# Designing a nanobody against a myoglobin-like protein from Gigantopelta aegis

Target, the myoglobin-like protein: MCETIKADWNNKIAKDLQGHGTAIFVNFLIANPDEQKKFTKFATVAADGLPGNSQLQAHALVVMKKLGEIINAPDINAATKDLAASHKTMNVLVPNFKKLFVVIVDYVVAKAGADRGTWTAALDAIAVAIGSQQG

Starting nanobody, numbered sequentially: QVQLVETGGGLVQPGGSLKLSCAASGSVPYIRSMGWYRQAPGKQRELVATMKRSGRTRSEDSVKGRFTISRDNAKNTVYLQMNSLKPEDTAVYYCNAISTKKILFLYWGQGTQVTVSS

Here is the predicted structure of the unmutated complex.
Amino acid sequence: MCETIKADWNNKIAKDLQGHGTAIFVNFLIANPDEQKKFTKFATVAADGLPGNSQLQAHALVVMKKLGEIINAPDINAATKDLAASHKTMNVLVPNFKKLFVVIVDYVVAKAGADRGTWTAALDAIAVAIGSQQG
Amino acid sequence: QVQLVETGGGLVQPGGSLKLSCAASGSVPYIRSMGWYRQAPGKQRELVATMKRSGRTRSEDSVKGRFTISRDNAKNTVYLQMNSLKPEDTAVYYCNAISTKKILFLYWGQGTQVTVSS
């Protein structure tokens, strides 16, 4: 990934992965209610209960750690291989990832002063790598 | 577009008191609730207390009677009065806000450290 993306992540977002991850994932589910159904452990949790839900927080942290690995990785295809395979078995494909990626871009623009064009291009590259490995 | 700034953390002896402040700025009219969470090292972020725009509050059972959430609407600020502090209250305390907007629904502050010496 370009140095601007790595700097935004490592100097700003990575300072509070749990907090930023929880906010991103809650915002994603609020914007995409049908996606919440896929998470059986918090599928029926009301919007106001999502920030404090321990299962959501745990999942959000896993997502953020993986995204950080991909952002900092020298080889995006290698870094996304296991993610692409595991999510294919759950029928989570490129359109599902793109719904999350839109929310991530909105969040980092608002909270980290990130450049929208640069982050959109970076997450699109991740989506391409995932899609090429899901077949 | 909401910024939250926490202040008032510090080092305090068991049994002591602290008052945390969280000042909101930006798109304040869209805030429907504000609250306090805390996170100890290696643990998840847990609810401490919330206050809705109506003034209705909710507090975690372990802090009821010791912690009180209040607000000053003129300053767009919520407070957490923490009394009878215990070592297990040691954590980073985060303010949050819940927006009526679906985009950027949840906002966090940067956190303020509270340390209760044993």
């Amino acid at each position: 990934m370009c140095e601007t993306i790595k700097a935004d992540w490592n100097n700003k977002i990575a300072k509070d992965l749990q907090g930023h991850g929880t906010a991103i994932f809650v915002n994603f589910l609020i914007a995409n209610p049908d996606e919440q159904k896929k998470f059986t452990k918090f599928a029926t949790v009301a919007a106001d209960g999502l920030p404090g839900n321990s299962q959501l927080q745990a999942h959000a942290l896993v997502v953020m750690k993986k995204l950080g690995e991909i952002i900092n990785a020298p080889d995006i295809n290698a870094a996304t291989k296991d993610l692409a395979a595991s999510h294919k078995t759950m029928n989570v494909l490129v359109p599902n990832f793109k719904k999350l990626f839109v929310v991530i871009v909105d969040y980092v623009v608002a909270k980290a002063g990130a450049d929208r064009g640069t982050w959109t291009a970076a997450l699109d590259a991740i989506a391409v790598a995932i899609g090429s490995q899901q077949g | 577009q909401v910024q939250l700034v926490e202040t008032g953390g510090g080092l305090v002896q068991p049994g002591g008191s602290l008052k945390l402040s969280c000042a909101a700025s930006g798109s304040v009219p869209y805030i429907r609730s504000m609250g306090w969470y805390r996170q100890a090292p290696g643990k998840q972020r847990e609810l401490v207390a919330t206050m809705k725009r109506s003034g209705r509050t909710r507090s975690e059972d372990s802090v009821k009677g010791r912690f009180t959430i209040s607000r000053d609407n003129a300053k767009n600020t919520v407070y957490l009065q923490m009394n009878s502090l215990k070592p297990e209250d040691t954590a980073v305390y985060y303010c949050n806000a819940i927006s009526t907007k679906k985009i950027l629904f949840l906002y966090w502050g940067q956190g303020t450290q509270v340390t209760v010496s044993s």

All structures and binding effects here were computed rather than measured, so they may be mistaken.

## CDR3 and the target's helices

Round 1 made the CDR3 mutation T100Y, which was predicted to improve binding. Thr100 had no steady partner, and the tyrosine only grazed target Ile30, but the whole nanobody shifted. Its Leu104 moved to target Ala23 and Val26, with a backbone hydrogen bond to Asn27, while its Phe105 moved to target Tyr107, Ala110 and Lys111. Binder Lys52 and Ile98 reached target Asp48 and Pro51, respectively, although binder Arg32, Tyr37 and Arg45 each gave up an interaction. The benefit probably came from this rearrangement more than from the ring's own light contact. The variant became the parent.

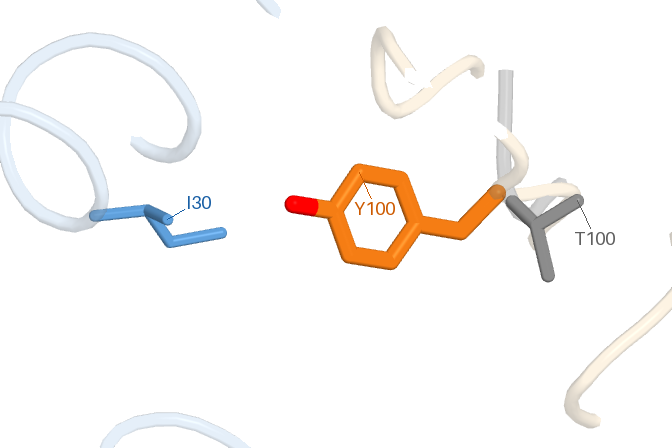
T100Y near target Ile30, with the old binder laid onto the new pose; the old side chain is gray, the new one orange and target residues blue. Only one of the repeated predictions is pictured each time, with dashes for its possible hydrogen bonds; the discussion ignores those that don't recur across predictions.

Round 2 tried L104T+F105I, and predicted affinity was far lower. The model could not place this variant with confidence. Both replacements branch close to the backbone and are smaller than the originals, so they may have failed to fill the space against target Val26 and Tyr107. Neither could be blamed individually.

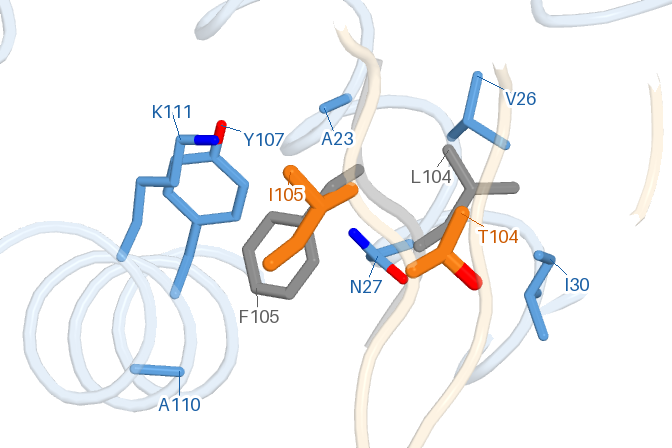
L104T+F105I laid onto the parent's pose, near target Ala23, Val26, Tyr107 and Lys111.

In round 3, L104Y was predicted to bind much worse. The tyrosine kept the backbone hydrogen bond to target Asn27, but lay against Asn27 and Ile30 instead of Ala23 and Val26. The pose moved, and binder Phe105 lost target Tyr107, even as binder Ile103 and Leu106 found new contacts. The ring seemed a poor fit for the spot leucine had occupied.

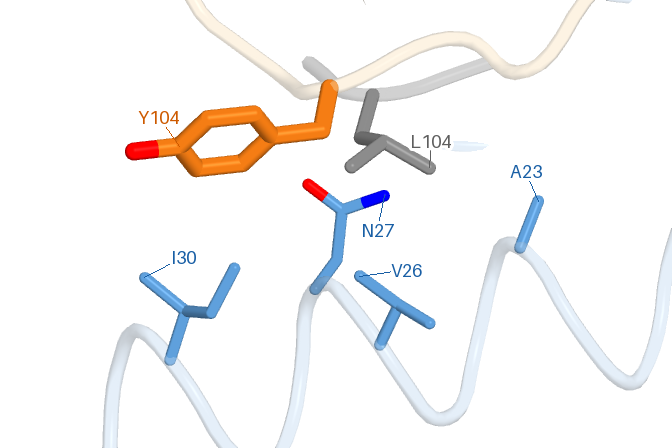
L104Y with target Ala23, Val26, Asn27 and Ile30.

L104K+L106G, in round 4, also underperformed badly in silico, and no reliable pose emerged. Lysine brought a charge to the nonpolar patch at target Ala23 and Val26, while glycine removed the side chain that had covered Thr22 and Ala23. Either could have undermined the interface.

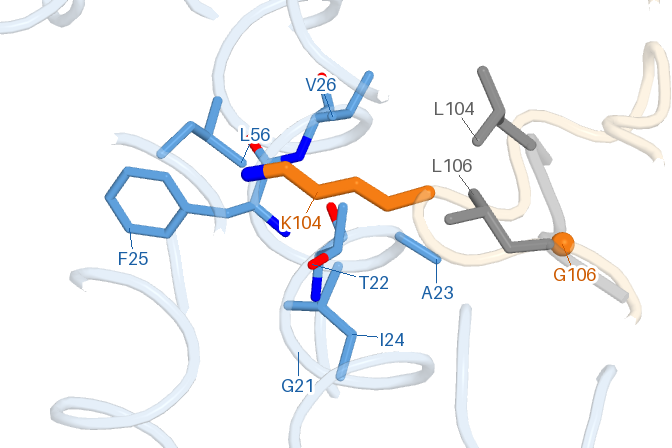
L104K+L106G laid onto the parent's pose, beside target Thr22, Ala23 and Val26.

## CDR2 and the flanks of CDR3

Round 5 introduced K52S+S99A, which was expected to be a far weaker binder. Lys52, in CDR2, had rested against target Asp48 and formed a salt bridge with it, whereas Ser99 had no lasting contact. The variant's placement was too uncertain to read. Serine may have been too short to reach Asp48, though an effect of S99A on the shape of CDR3 could not be excluded.

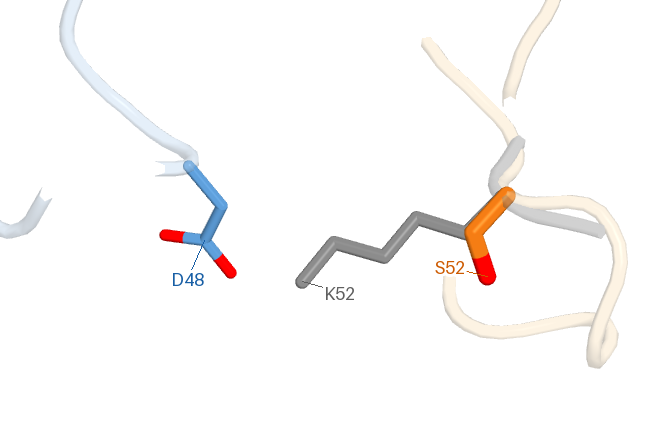
K52S laid onto the parent's pose, next to target Asp48.

Predicted affinity was higher in round 6, with L106M+Y107H. Met106 touched target Thr22, where leucine had touched both Thr22 and Ala23. The binder's His107 only brushed target Lys111, just as its tyrosine had. These contacts did not explain the gain, and the credit could not be divided. Both mutations were carried forward.

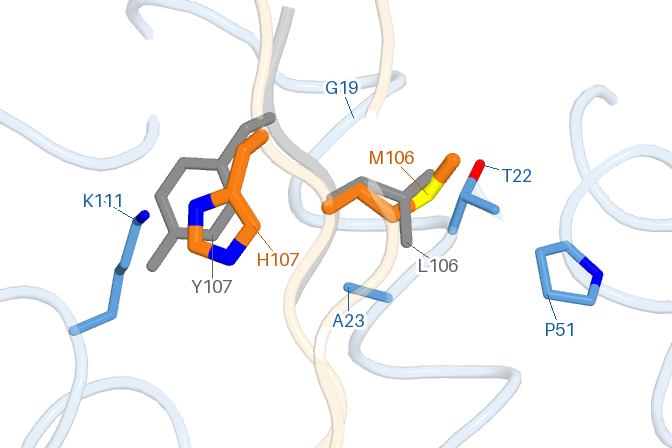
L106M+Y107H with target Thr22, Ala23, Pro51 and Lys111.

Round 7 combined I98V+F105L and was predicted to impair binding severely. Val98 did not hold isoleucine's contact with target Pro51, and Leu105 kept none of phenylalanine's contacts with target Tyr107, Ala110 and Lys111. Framework Trp108 also lost its hydrogen bond to target Asp16. Leucine is hydrophobic too, but it lacks the broad, flat face that may have held this part of the loop down.

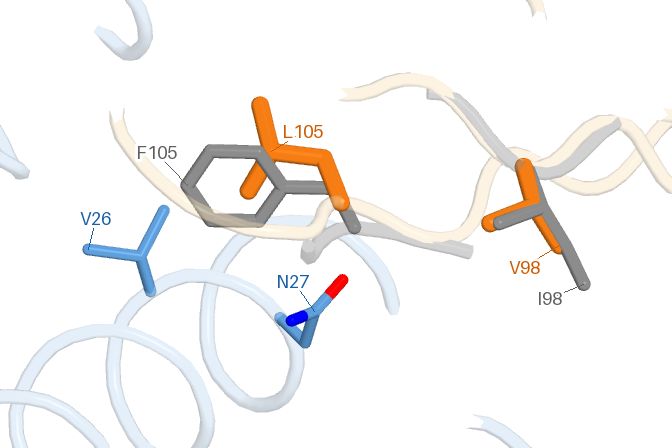
I98V+F105L near target Val26 and Asn27, with the old binder laid onto the new pose.

In round 8, K52F+I98V outperformed the parent in silico. Phe52 lay against target Asp48 without lysine's salt bridge, and this time Val98 stayed on target Pro51. Binder Met106 also reached Pro51, and framework Tyr37 gained a hydrogen bond to target Gln57. The salt bridge from position 52 was evidently dispensable, though neither mutation could claim the gain alone. Valine's presence here also pointed to F105L as the likelier cause of the previous loss. This pair joined the parent.

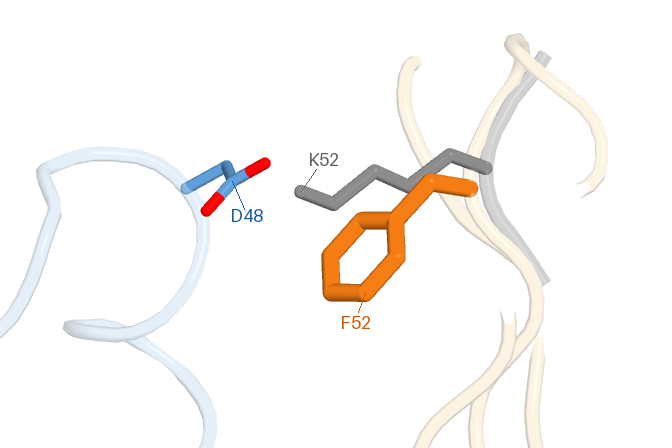
K52F beside target Asp48.

## Around target Thr22, Pro51 and Asp48

Round 9 tested M106I alone, and it was predicted to bind worse. Methionine had spanned target Thr22 and Pro51, while isoleucine touched Thr22 and Ala23. A shorter, branched side chain apparently could not bridge the two helices as the flexible methionine did.

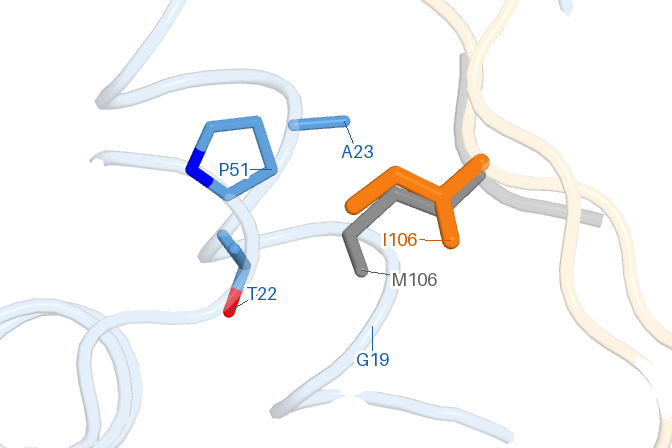
M106I with target Gly19, Thr22, Ala23 and Pro51.

With R58N+M106F in round 10, predicted affinity was much lower. Asn58, in CDR2, lost the faint contact arginine had made with target Gly49. Phe106 still reached target Thr22 and Pro51, but binder Leu104 came off target Val26. Reaching Pro51 was therefore not enough. The rigid ring may have displaced the neighboring part of the loop, although R58N could also have contributed.

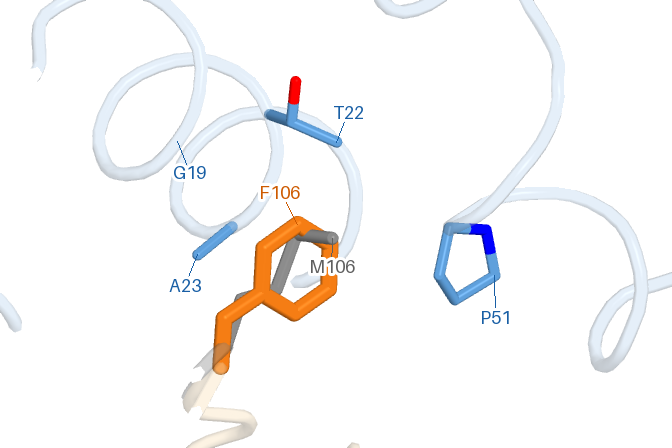
M106F among target Gly19, Thr22, Ala23 and Pro51.

The round 11 variant, F52E+Y100A, was expected to be a weaker binder. Glu52 still touched target Asp48, but now set one negative charge beside another. Ala100 lost the contact tyrosine had by then established with target Ile30, and binder Met106 slipped off target Pro51. Repulsion and lost packing were both plausible causes.

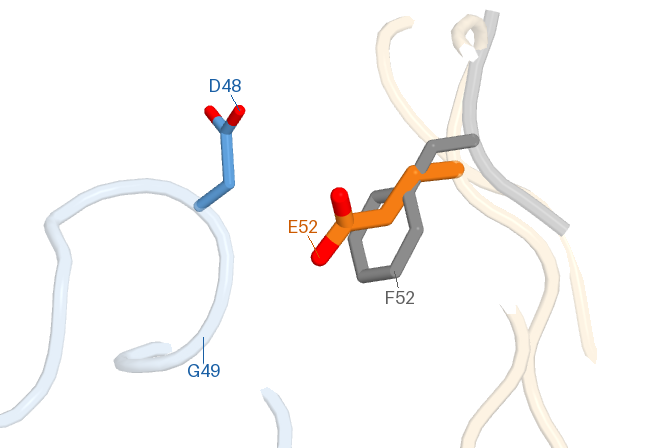
F52E near target Asp48 and Gly49.

Round 12 paired F52D+M106K, which was predicted to impair binding greatly. The model settled on no trustworthy arrangement. Judging from the parent, aspartate would have faced the like charge of target Asp48, and lysine would have put a charge between target Thr22 and Pro51, where methionine had made nonpolar contacts.

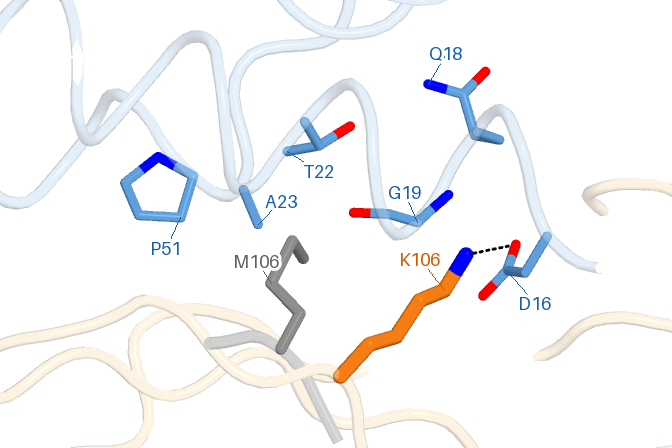
M106K with target Asp16, Thr22, Ala23 and Pro51.

In round 13, T57I+M106I fell far below the parent in silico. Ile106 again traded target Pro51 for Ala23. Position 57, in CDR2, had no steady contact as either residue, yet framework Arg45 lost its backbone hydrogen bond to target Gln18 and framework Leu47 left target Gly52. The drop exceeded that of M106I alone, suggesting that T57I added an indirect cost.

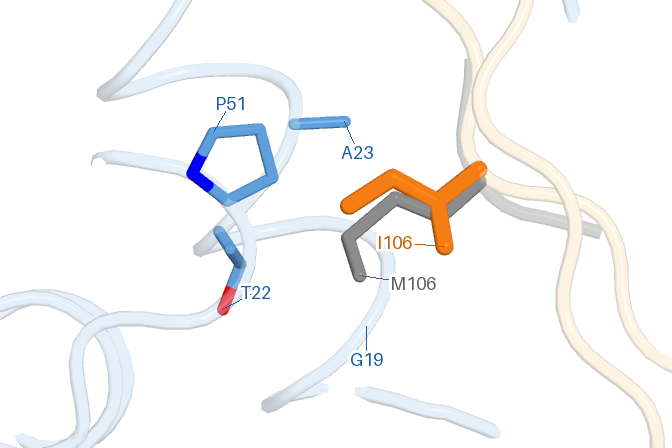
M106I beside target Thr22, Ala23 and Pro51.

## The CDR3 tip and position 52

Y100S+F105V, in round 14, was predicted to bind far worse. Ser100 did not reach target Ile30, and Val105 kept target Lys111 but lost Tyr107. Binder Ile103 moved from target Asp106 to Tyr107, and the hydrogen bond between binder Tyr37 and target Gln57 disappeared. Removing both aromatic rings probably left too little surface to seat the loop.

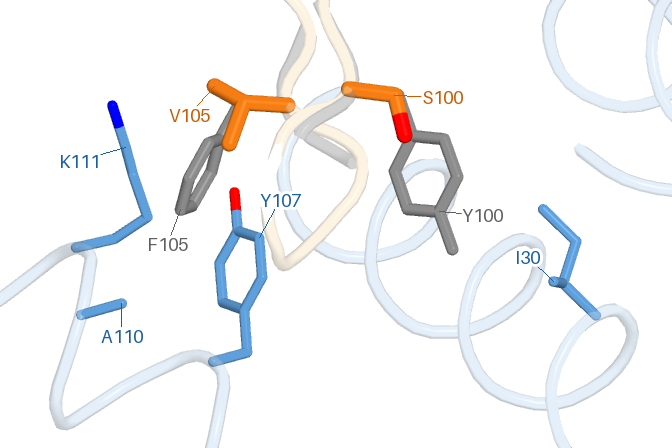
Y100S+F105V with target Ile30, Tyr107, Ala110 and Lys111.

Round 15 tried I103L+L104Y, and predicted affinity was lower. Leu103 kept target Asp106 and added Asn27. Tyr104 retained Val26 and the backbone hydrogen bond, and it gained side-chain contact with Asn27 and Ile30, but again lost Ala23. Extra contacts did not make up for what was probably a poorer fit. The penalty was milder than in round 3, but the parent had changed too, so I103L could not be credited.

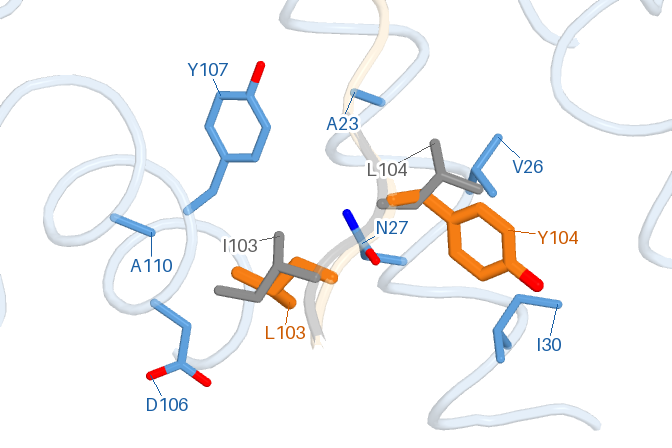
I103L+L104Y near target Ala23, Val26, Asn27, Ile30 and Asp106.

For F52M in round 16, predicted affinity was essentially unchanged. Methionine lay against target Asp48 as phenylalanine had, which suggested that a sizable uncharged side chain was sufficient and the ring was optional. The parent kept Phe52.

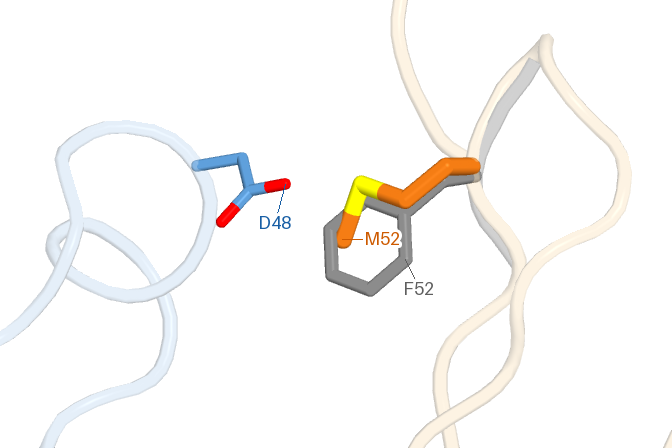
F52M next to target Asp48.

Round 17 made F52R+M106F, expected to be a much weaker binder. Arg52 formed a salt bridge with target Asp48, but binder Arg56 lost its own, so one bridge merely replaced another. Phe106 touched target Thr22 and Pro51, while binder Val98 lost Pro51 and binder Leu104 lost target Val26. That last loss echoed round 10, casting suspicion on the shared M106F without clearing arginine.

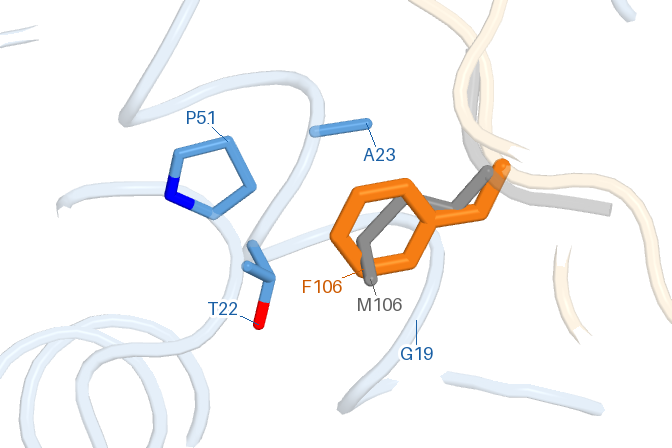
M106F near target Gly19, Thr22, Ala23 and Pro51.

In round 18, F105Q was predicted to impair binding sharply. Glutamine hydrogen-bonded to target Lys111 but gave up the ring's packing against Tyr107 and Lys111. Binder Tyr37, Val98 and Ile103 also lost their respective partners, target Gln57, Pro51 and Asp106. Because this mutation stood alone, it gave the clearest sign that Phe105 supported the wider interface.

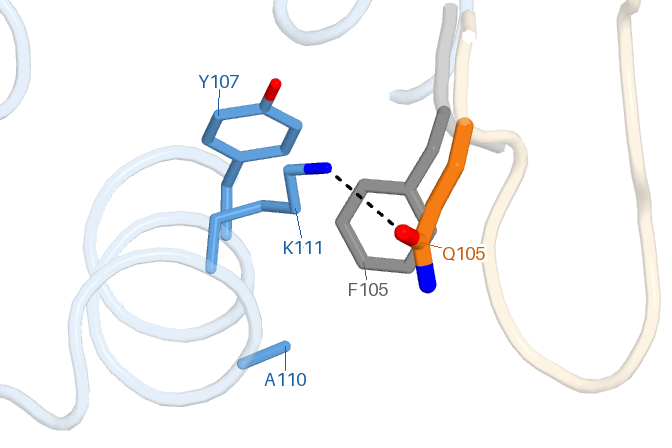
F105Q with target Tyr107, Ala110 and Lys111.

## The whole interface

The best design was the round 8 variant, carrying K52F+I98V+T100Y+L106M+Y107H. Its interface was modelled with confidence, and its predicted affinity was far higher than that of the starting nanobody.

Final sequence: QVQLVETGGGLVQPGGSLKLSCAASGSVPYIRSMGWYRQAPGKQRELVATMFRSGRTRSEDSVKGRFTISRDNAKNTVYLQMNSLKPEDTAVYYCNAVSYKKILFMHWGQGTQVTVSS

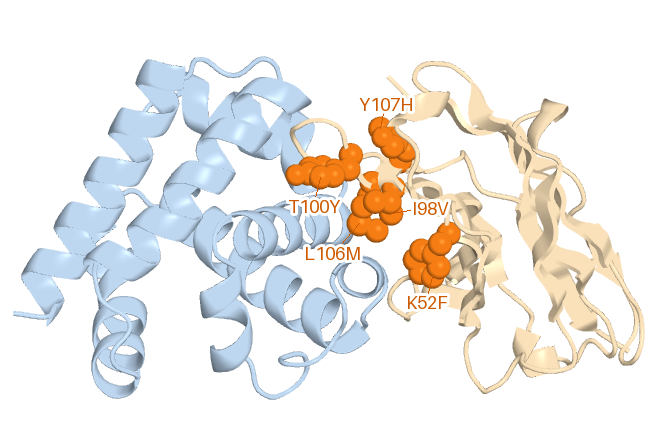
The final complex, with the target pale blue, the binder pale orange and the side chains that differ from the start as orange spheres.

## What this target wants from a binder

The predictions favored a CDR3 with nonpolar side chains closely matched to the target's helices. Phenylalanine suited binder position 105, against target Tyr107 and Lys111, and every variant with an aliphatic or polar replacement did much worse. Position 104 favored leucine on target Ala23 and Val26, with its backbone bonded to Asn27. Position 106 favored flexible methionine between target Thr22 and Pro51. Tyrosine at 100 met target Ile30 and accompanied the shift into this pose, while binder Val98 and Ile103 covered target Pro51 and Asp106.

Beside target Asp48, position 52 did equally well with phenylalanine or methionine, leaving the salt bridge to binder Arg56. The framework supplied further polar contacts, from Arg45 to target Asp16 and Gln18, from Trp108 to Asp16, and from Tyr37 to Gln57.

The predictions argued against tyrosine at 104, isoleucine at 106 and losing the ring at 105. On the weaker evidence of paired mutations, they also disfavored acids at 52, small residues at 100, lysine at 104 or 106, and phenylalanine or glycine at 106. A new hydrogen bond or salt bridge did not raise predicted affinity when the surrounding packing was lost.